Side-chain replacements in a minibinder against a SnoaL-like domain-containing protein

Target, a SnoaL-like domain-containing protein from Actinomycetes: MNAPTDRADLIELLSRYADIADLKEFTELPGLVFTDPLTLDFESVADIPPMTTPLDDYLEIIRASFAPFTATHHAITGHVIGIDGDRATIHAHVRAEHWLSEEFTGGGPNRWLVVGFYDNEAVRTADGWRLDRVKLTATYQENAHLSGAALAAGQAR

Starting binder, 67 residues: SLESFRLRLAMYFPERRKQDRAFEALAEAFESGDFTEDSVKEALKERGLDPEDARIVVQLVFYFPAI

Folding the sequences together gives this model.
């Protein structure tokens, strides 16, 4: 039986993870959400190996990747949480939407959709739970080309 | 700026010489006005990256969701 406070904190941890991107908040939330360093596992969606990165580098990657989007929204639901001492797993469904400004779409579709799962891991620190590993598995996408178009748009500015 | 490409490259390519070749390929493709998966692949090949390294660069640029 997991402690009710731990489960509530772990659910909020993924909500705060989404808020970093969706609110473009890079000052307060990251220190409440992540360890430094952390492991990124996007092997399923991007066919690249997992790797450990300094938190500040990851934050700048998120900032630059999301700057061209006029809005994003990561809906996270259906949490299944396992706790083993000072480690936890957090499985959740994600529906992530990203809207690129019309100036970069040339009149075509402007919403990039990702549907899938997070299977993240957390560690209990002196200051609470923190994600030390994030993993996204994408099962469906619409307009995935907009990811690269947004990156190119961000470089031009 | 193009500097955000270096952070993505640094995650997977610790060797600076290889990062520089990949970065220059990305910059060339971007500056040509034809920044696509195909143009990036061609620029990487011309700069001598082996096929697996070139594949990883393309994945980092066009398929990496960041979150």
């Amino acid at each position: 039986m997991n402690a009710p406070t731990d489960r509530a904190d772990l659910i909020e941890l993924l909500s705060r993870y989404a808020d970093i991107a969706d609110l473009k908040e890079f000052t307060e939330l990251p220190g409440l959400v992540f360890t430094d360093p952390l492991t990124l596992d996007f092997e399923s969606v991007a066919d690249i190996p997992p790797m450990t990165t300094p938190l500040d580098d990851y934050l700048e990657i998120i900032r630059a990747s999301f700057a061209p989007f006029t809005a994003t929204h990561h809906a996270i639901t259906g949490h299944v949480i396992g706790i083993d001492g000072d480690r936890a797993t957090i499985h959740a469904h994600v529906r992530a939407e990203h809207w690129l400004s019309e100036e970069f779409t040339g009149g075509g579709p402007n919403r990039w959709l990702v549907v899938g799962f997070y299977d993240n891991e957390a560690v209990r620190t002196a200051d609470g739970w923190r994600l030390d590993r994030v993993k996204l598995t994408a099962t469906y996408q619409e307009n995935a080309h907009l990811s690269g178009a947004a990156l190119a748009a961000g470089q031009a500015r | 700026s193009l500097e955000s490409f270096r952070l993505r490259l640094a995650m997977y390519f610790p060797e600076r010489r290889k990062q520089d070749r990949a970065f220059e390929a990305l910059a060339e493709a971007f500056e040509s006005g034809d920044f696509t998966e195909d143009s990036v692949k061609e620029a990487l090949k011309e700069r001598g990256l082996d096929p697996e390294d070139a594949r990883i660069v393309v994945q980092l640029v066009f398929y990496f969701p960041a979150i």

The site comprised helical target residues, including Y17, A21, D57 to F66 and L151 to Q155, together with the stretch from F42 to T53. The binder met it mainly through helix 1, helix 4 and its C-terminal loop. All structures and binding outcomes described here came from prediction, and none was measured. Each variant was compared with the parent sequence, meaning the best design up to that point.

1. As a result of S1G/S4R/I67V, predicted affinity fell sharply. At the binder's C-terminus, I67 had rested against target Y17, A21 and F66, whereas the shorter valine met F42 and formed a backbone hydrogen bond to H74. At the N-terminus, G1 lost a backbone hydrogen bond to target Q155. R4 in helix 1 gained contacts with target A64 but brought its positive charge near target R63. Any of these replacements could have contributed, and the parent sequence was retained.

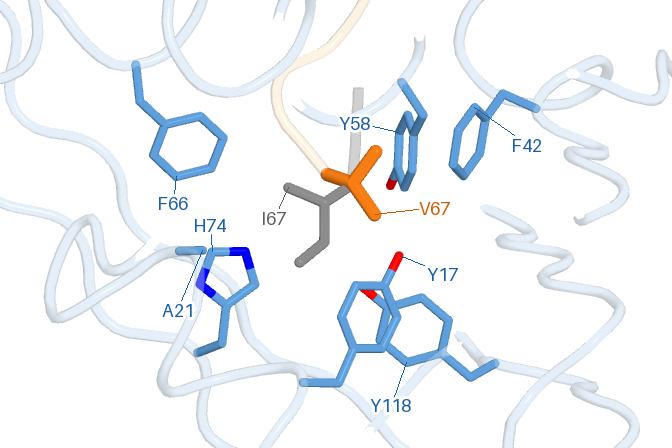
I67V near target Y17, A21, F42 and F66, with the old side chain in gray, the new one in orange and target residues in blue. Throughout, dashed lines are the polar contacts of just the one model drawn; the description keeps to bonds found in a majority of the models.

2. When I67T was modeled, the complex was strongly destabilized. Threonine only grazed target Y17 and F66 and no longer reached A21, and binder A66 lost its backbone hydrogen bond to target Y58. A small, polar side chain was probably a poor match for this largely aromatic pocket, and I67 was kept.

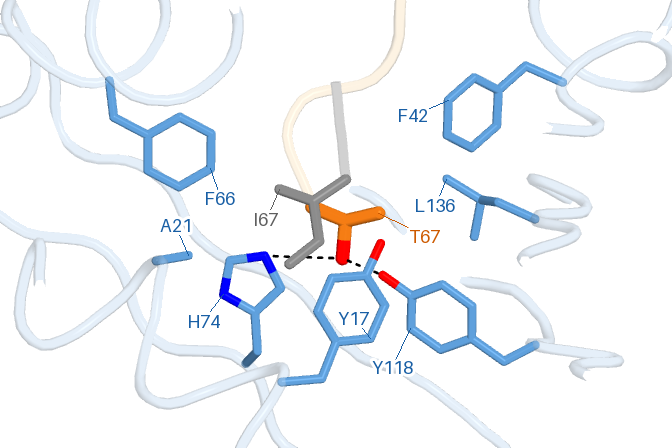
I67T with target Y17, A21, F66 and Y118.

3. For F5T/Y12W/Q59V, the computation gave much weaker binding. The variant could not be placed reliably on the target, so its contacts were unknown. In the parent sequence, F5 in helix 1 had lain against target L151 and Q155, and Q59 in helix 4 against A46 and I48. Y12, also in helix 1, had covered target I48, P49 and M51 and hydrogen-bonded to the P49 backbone. The loss could not be assigned to one replacement, and none was kept.

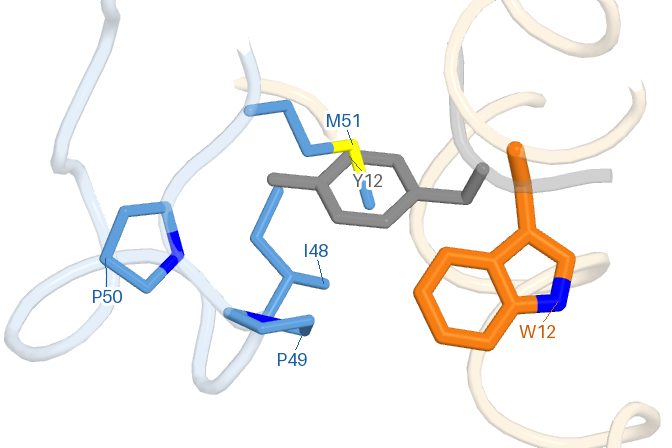
Y12W with target I48, P49, P50 and M51.

4. The Q59N variant was expected to bind more strongly than the parent sequence. Glutamine had touched target A46 and I48 without a hydrogen bond. Asparagine, one methylene shorter, stayed against A46 and hydrogen-bonded to its backbone. The shorter reach apparently placed the amide where the target's main chain could pair with it. This variant became the parent sequence.

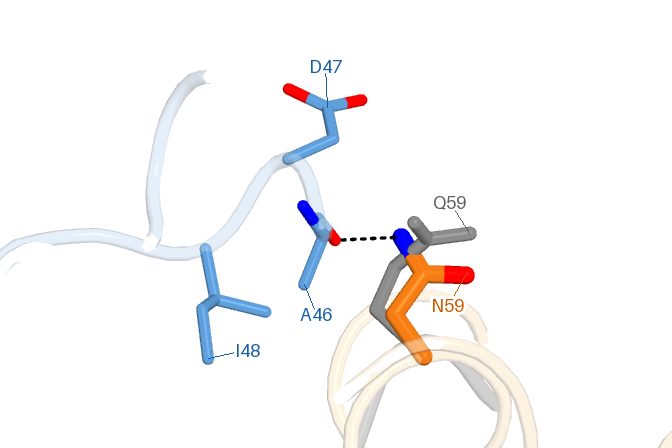
Q59N with target A46, D47 and I48.

5. Against the parent sequence, S4E/F64V/I67T likely lost by a wide margin on predicted binding. F64, in the C-terminal loop, had lain among target F42, I48 and I61, while valine made only marginal contacts. T67 formed backbone hydrogen bonds to target H74 and Y118 but gave up isoleucine's nonpolar contacts, and E4 hydrogen-bonded to target Q155. The new polar contacts seemingly could not offset the loss of hydrophobic bulk, although I67T had been damaging even alone. The variant was discarded.

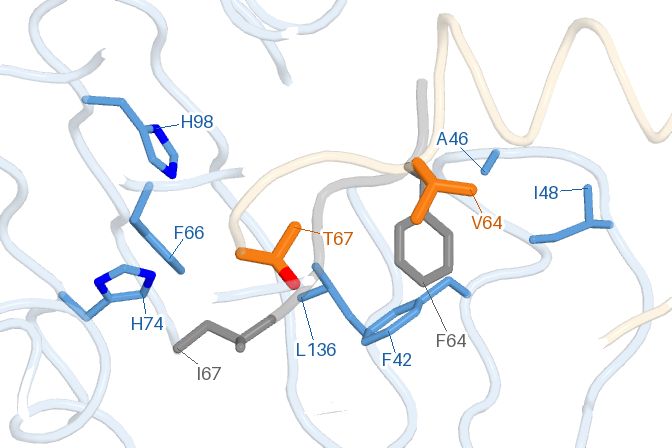
I67T and F64V with target F42, I48, F66 and H74.

6. With M11G/P65W/A66W, predicted affinity decreased. The binder shifted on the target, and glycine in helix 1 lost the contacts M11 had made with target T53 and I61. In the C-terminal loop, P65 had fitted against target F42, V45 and L136, but W65 only brushed F42. W66 lay against target Y58 and I62 without the earlier backbone hydrogen bond to Y58. Two bulky rings may have been too much for this loop, though the glycine could also have mattered. The parent sequence stood.

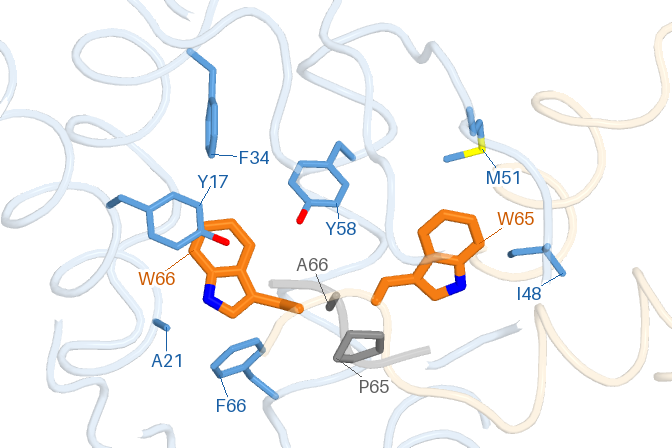
A66W and P65W with target I48, M51, Y58 and F66.

7. Modeling K45I/R55K/Y63K left the stability of the complex essentially unaffected. Binder position 45, in helix 3, had no persistent target contact with either residue. In helix 4, K55 preserved the salt bridge to target D47, though not arginine's hydrogen bond to its backbone, and K63 touched target A46 as tyrosine had. Positive charge at 55 and a long side chain at 63 appeared sufficient, but the variant was not adopted.

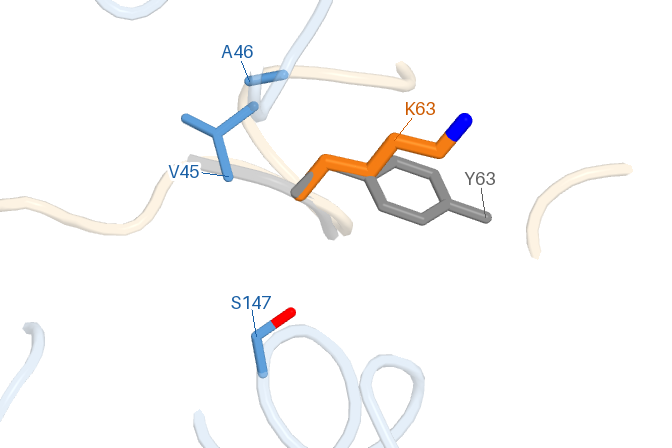
Y63K with target V45, A46 and S147.

8. The computed result for F35W/Y63K/I67M was tighter binding. Methionine retained contact with target Y17, A21 and F66, left H74, reached I20 and I62, and added a backbone hydrogen bond to Y17 alongside that to Y118. Its long, flexible chain plausibly filled the pocket better. Loop residue F35 had lacked a lasting contact in the parent sequence, whereas W35 touched target A152 and hydrogen-bonded to the G148 backbone. K63 stayed against target A46. Their separate contributions were unresolved, and all three replacements were carried forward.

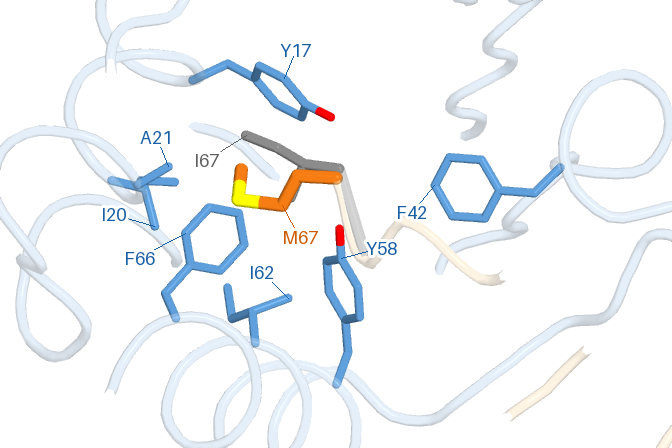
I67M with target Y17, I20, A21, I62 and F66.

9. The S4D variant was predicted to bind on par with the parent sequence. Serine's hydrogen bond to target Q155 gave way to a contact between aspartate and target A64. Either the exchange was even or this helix 1 position contributed little, and S4 was kept.

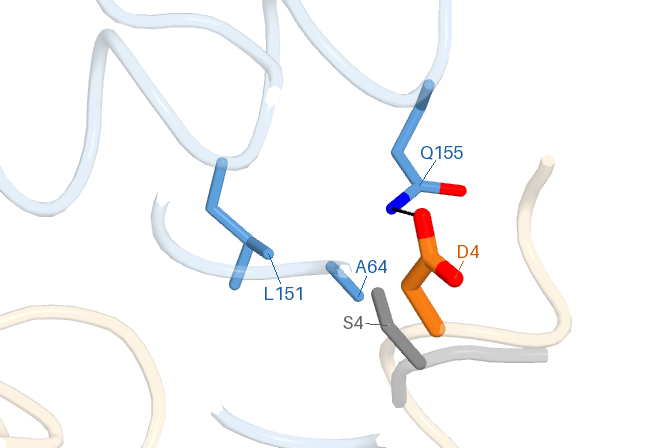
S4D with target A64, L151 and Q155.

10. Relative to the parent sequence, F30L/W35F/M67V likely lost on modeled binding. L30 in helix 2 maintained phenylalanine's contacts with target A152 and Q155. F35 still touched A152 but, lacking an indole NH, made no hydrogen bond to target G148. V67 no longer reached target I20, A21 or I62 and lost both backbone hydrogen bonds. An underfilled pocket was a plausible cause, though it was not isolated. None of the replacements was retained.

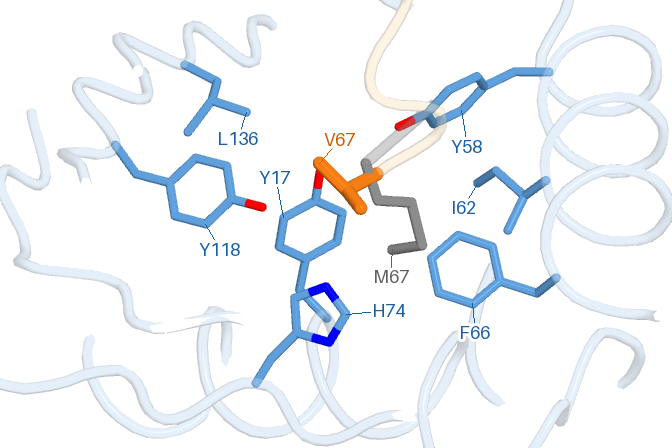
M67V with target Y17, I62, F66 and Y118.

11. Following P65W, predicted affinity decreased. Proline had nestled against target F42, V45, W112 and L136. Tryptophan kept only F42 of these and lay instead against target A46, I48, M51 and I61, while binder F5 lost target L151 and binder R8 lost its hydrogen bond to target S65. The compact, rigid proline probably suited its recess and helped shape the loop, and it was kept.

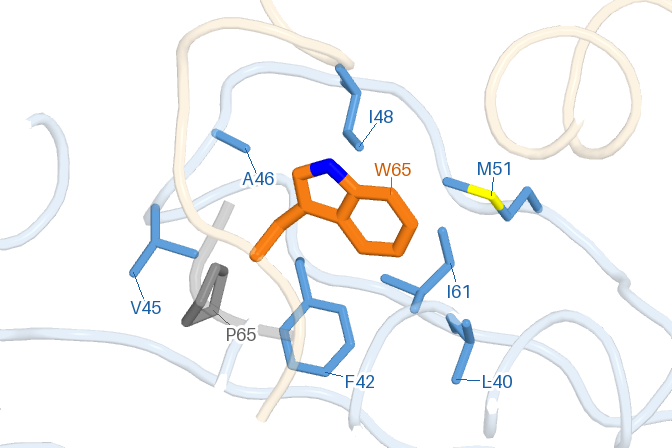
P65W with target F42, V45, A46, I48, M51 and I61.

12. When F5Y was modeled, the complex was about as stable as before. Phenylalanine had lain against target L151 and Q155, whereas tyrosine only skimmed G148, L151 and A152. Binder R8 and V61 also lost contact with target L151. That these losses had so little effect suggested a tolerant part of the interface. The parent sequence was unchanged.

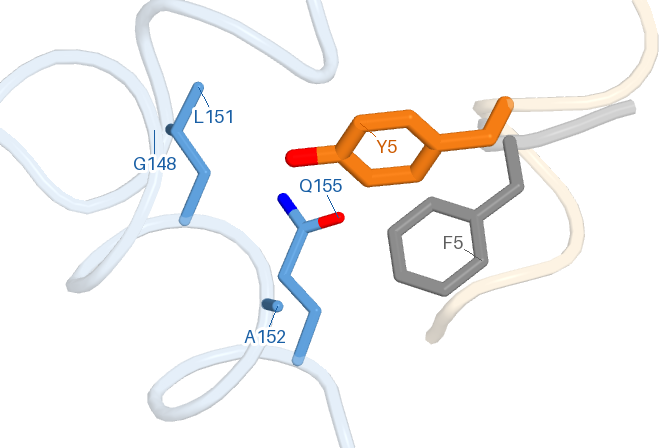
F5Y with target G148, L151, A152 and Q155.

13. For R8L, the calculation indicated tighter binding. Arginine in helix 1 had touched target I61 and L151 and hydrogen-bonded to S65, while leucine touched only I61. Binder A66 gained contact with target F66, but binder W35 lost its hydrogen bond to target G148. The contacts alone did not explain the gain, although leucine may have avoided the cost of partly burying a charge beside nonpolar residues. This variant became the parent sequence.

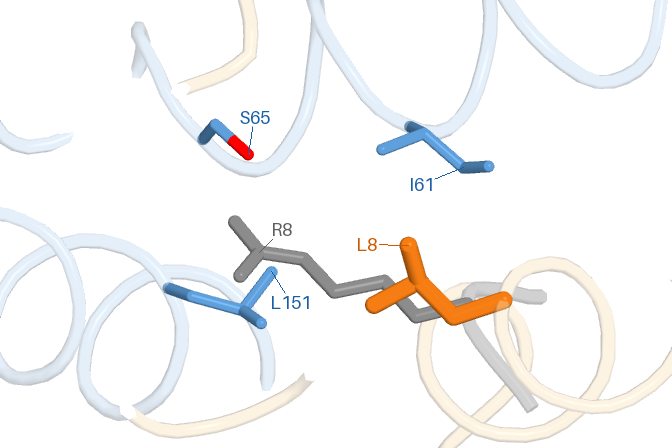
R8L with target I61, S65 and L151.

14. The F30D/N59Q/M67L variant was expected to bind far more weakly than the parent sequence. D30 abandoned the contacts phenylalanine had made with target A152 and Q155. Q59 touched target I48 but lacked asparagine's hydrogen bonds to the A46 and D47 backbone, reversing an earlier gain. L67 still occupied the pocket, without reaching target I20 or forming the backbone hydrogen bonds to Y17 and Y118. The losses may have accumulated, and the variant was set aside.

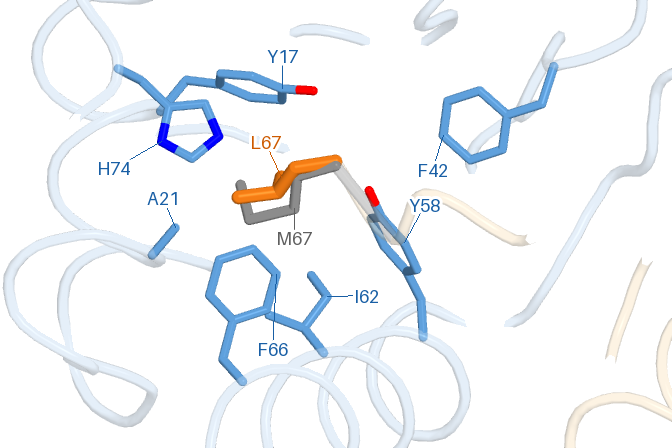
M67L with target Y17, A21, I62 and F66.

15. Compared with the parent sequence, L8N likely lost on predicted binding. Asparagine touched target I61 as leucine had, but binder F5 lost target Q155 and binder A66 lost target F66. A polar amide with no hydrogen-bonding partner on the target was presumably a poorer neighbor for I61, and L8 was kept.

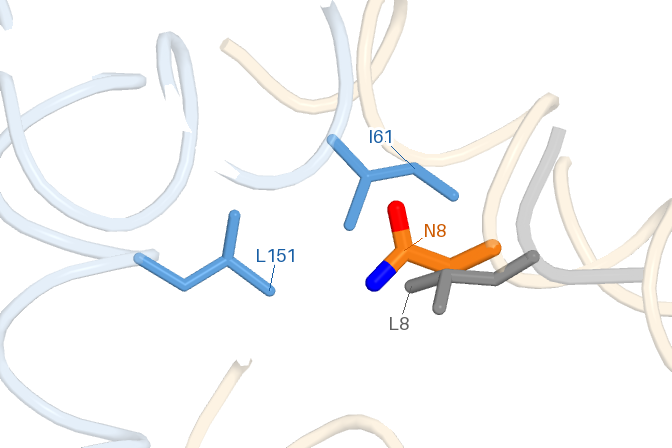
L8N with target I61 and L151.

16. As a result of L8F, predicted affinity declined. Phenylalanine kept the contact with target I61 and added L151, which binder V61 also regained. The extra contacts did not account for the decline, but the larger, flat ring may have fitted the space less well. The parent sequence was retained.

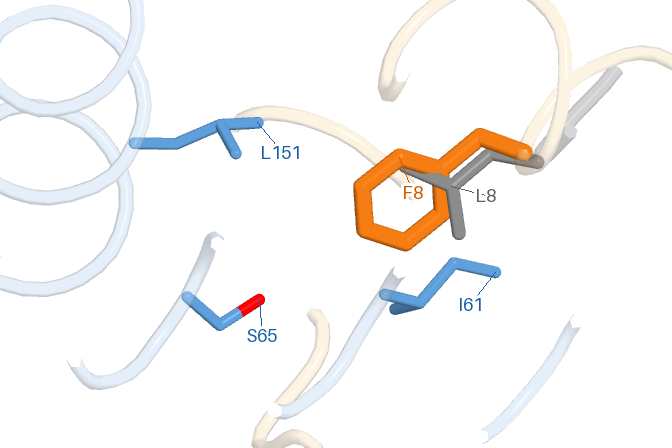
L8F with target I61, S65 and L151.

17. When L8I was modeled, the complex was destabilized. Isoleucine touched target L151 as well as I61, while binder N59 lost its close packing with target A46. Since the two side chains are isomers, shape was the likely difference, and branching at the beta carbon is also less favorable in a helix. L8 was kept.

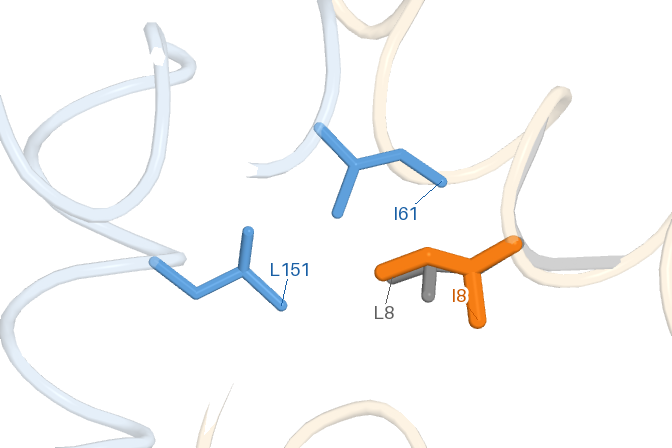
L8I with target I61 and L151.

The best design overall was variant 13, which carried R8L/F35W/Q59N/Y63K/I67M. Its interface was modeled with confidence, and it was predicted to bind far better than the starting binder.

Final binder: SLESFRLLLAMYFPERRKQDRAFEALAEAFESGDWTEDSVKEALKERGLDPEDARIVVNLVFKFPAM

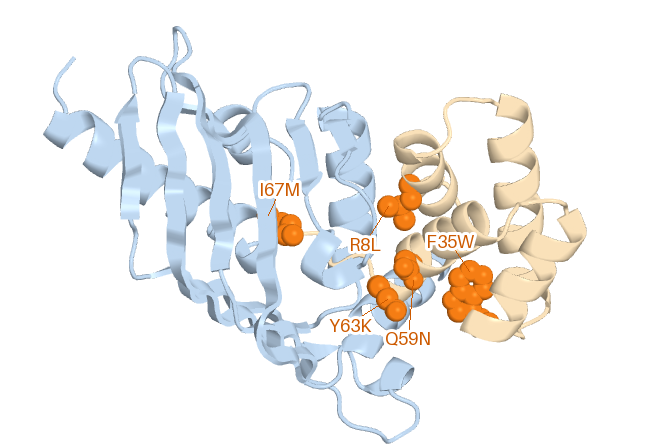
The whole final complex, with the target in pale blue, the binder in pale orange and side chains that differ from the start as orange spheres.

For this target, the predictions favored a C-terminal loop that fitted the hydrophobic pocket closely. Binder position 67 was best served by a long nonpolar side chain among target Y17, I20, A21, I62 and F66. The best design had methionine there, although that replacement was never tested alone, and every variant with valine, threonine or leucine fared worse. Proline was preferred to tryptophan at 65. F64 supplied aromatic bulk against target F42, I48 and I61, and the A66 backbone bonded to target Y58.

Along target A46 to P49, the predictions favored a short amide at binder position 59 that could bond to the main chain. The best design also retained a positive charge at 55 opposite target D47, and Y12 against target P49. Beside target I61, binder position 8 favored leucine over charged, polar, aromatic and beta-branched alternatives. Binder M11 against target T53 and F30 against A152 and Q155 also remained, though neither was changed alone, while positions 4, 5 and 63 tolerated some variation. The predictions argued against shrinking position 67, enlarging position 65, or assuming that additional contacts meant tighter binding.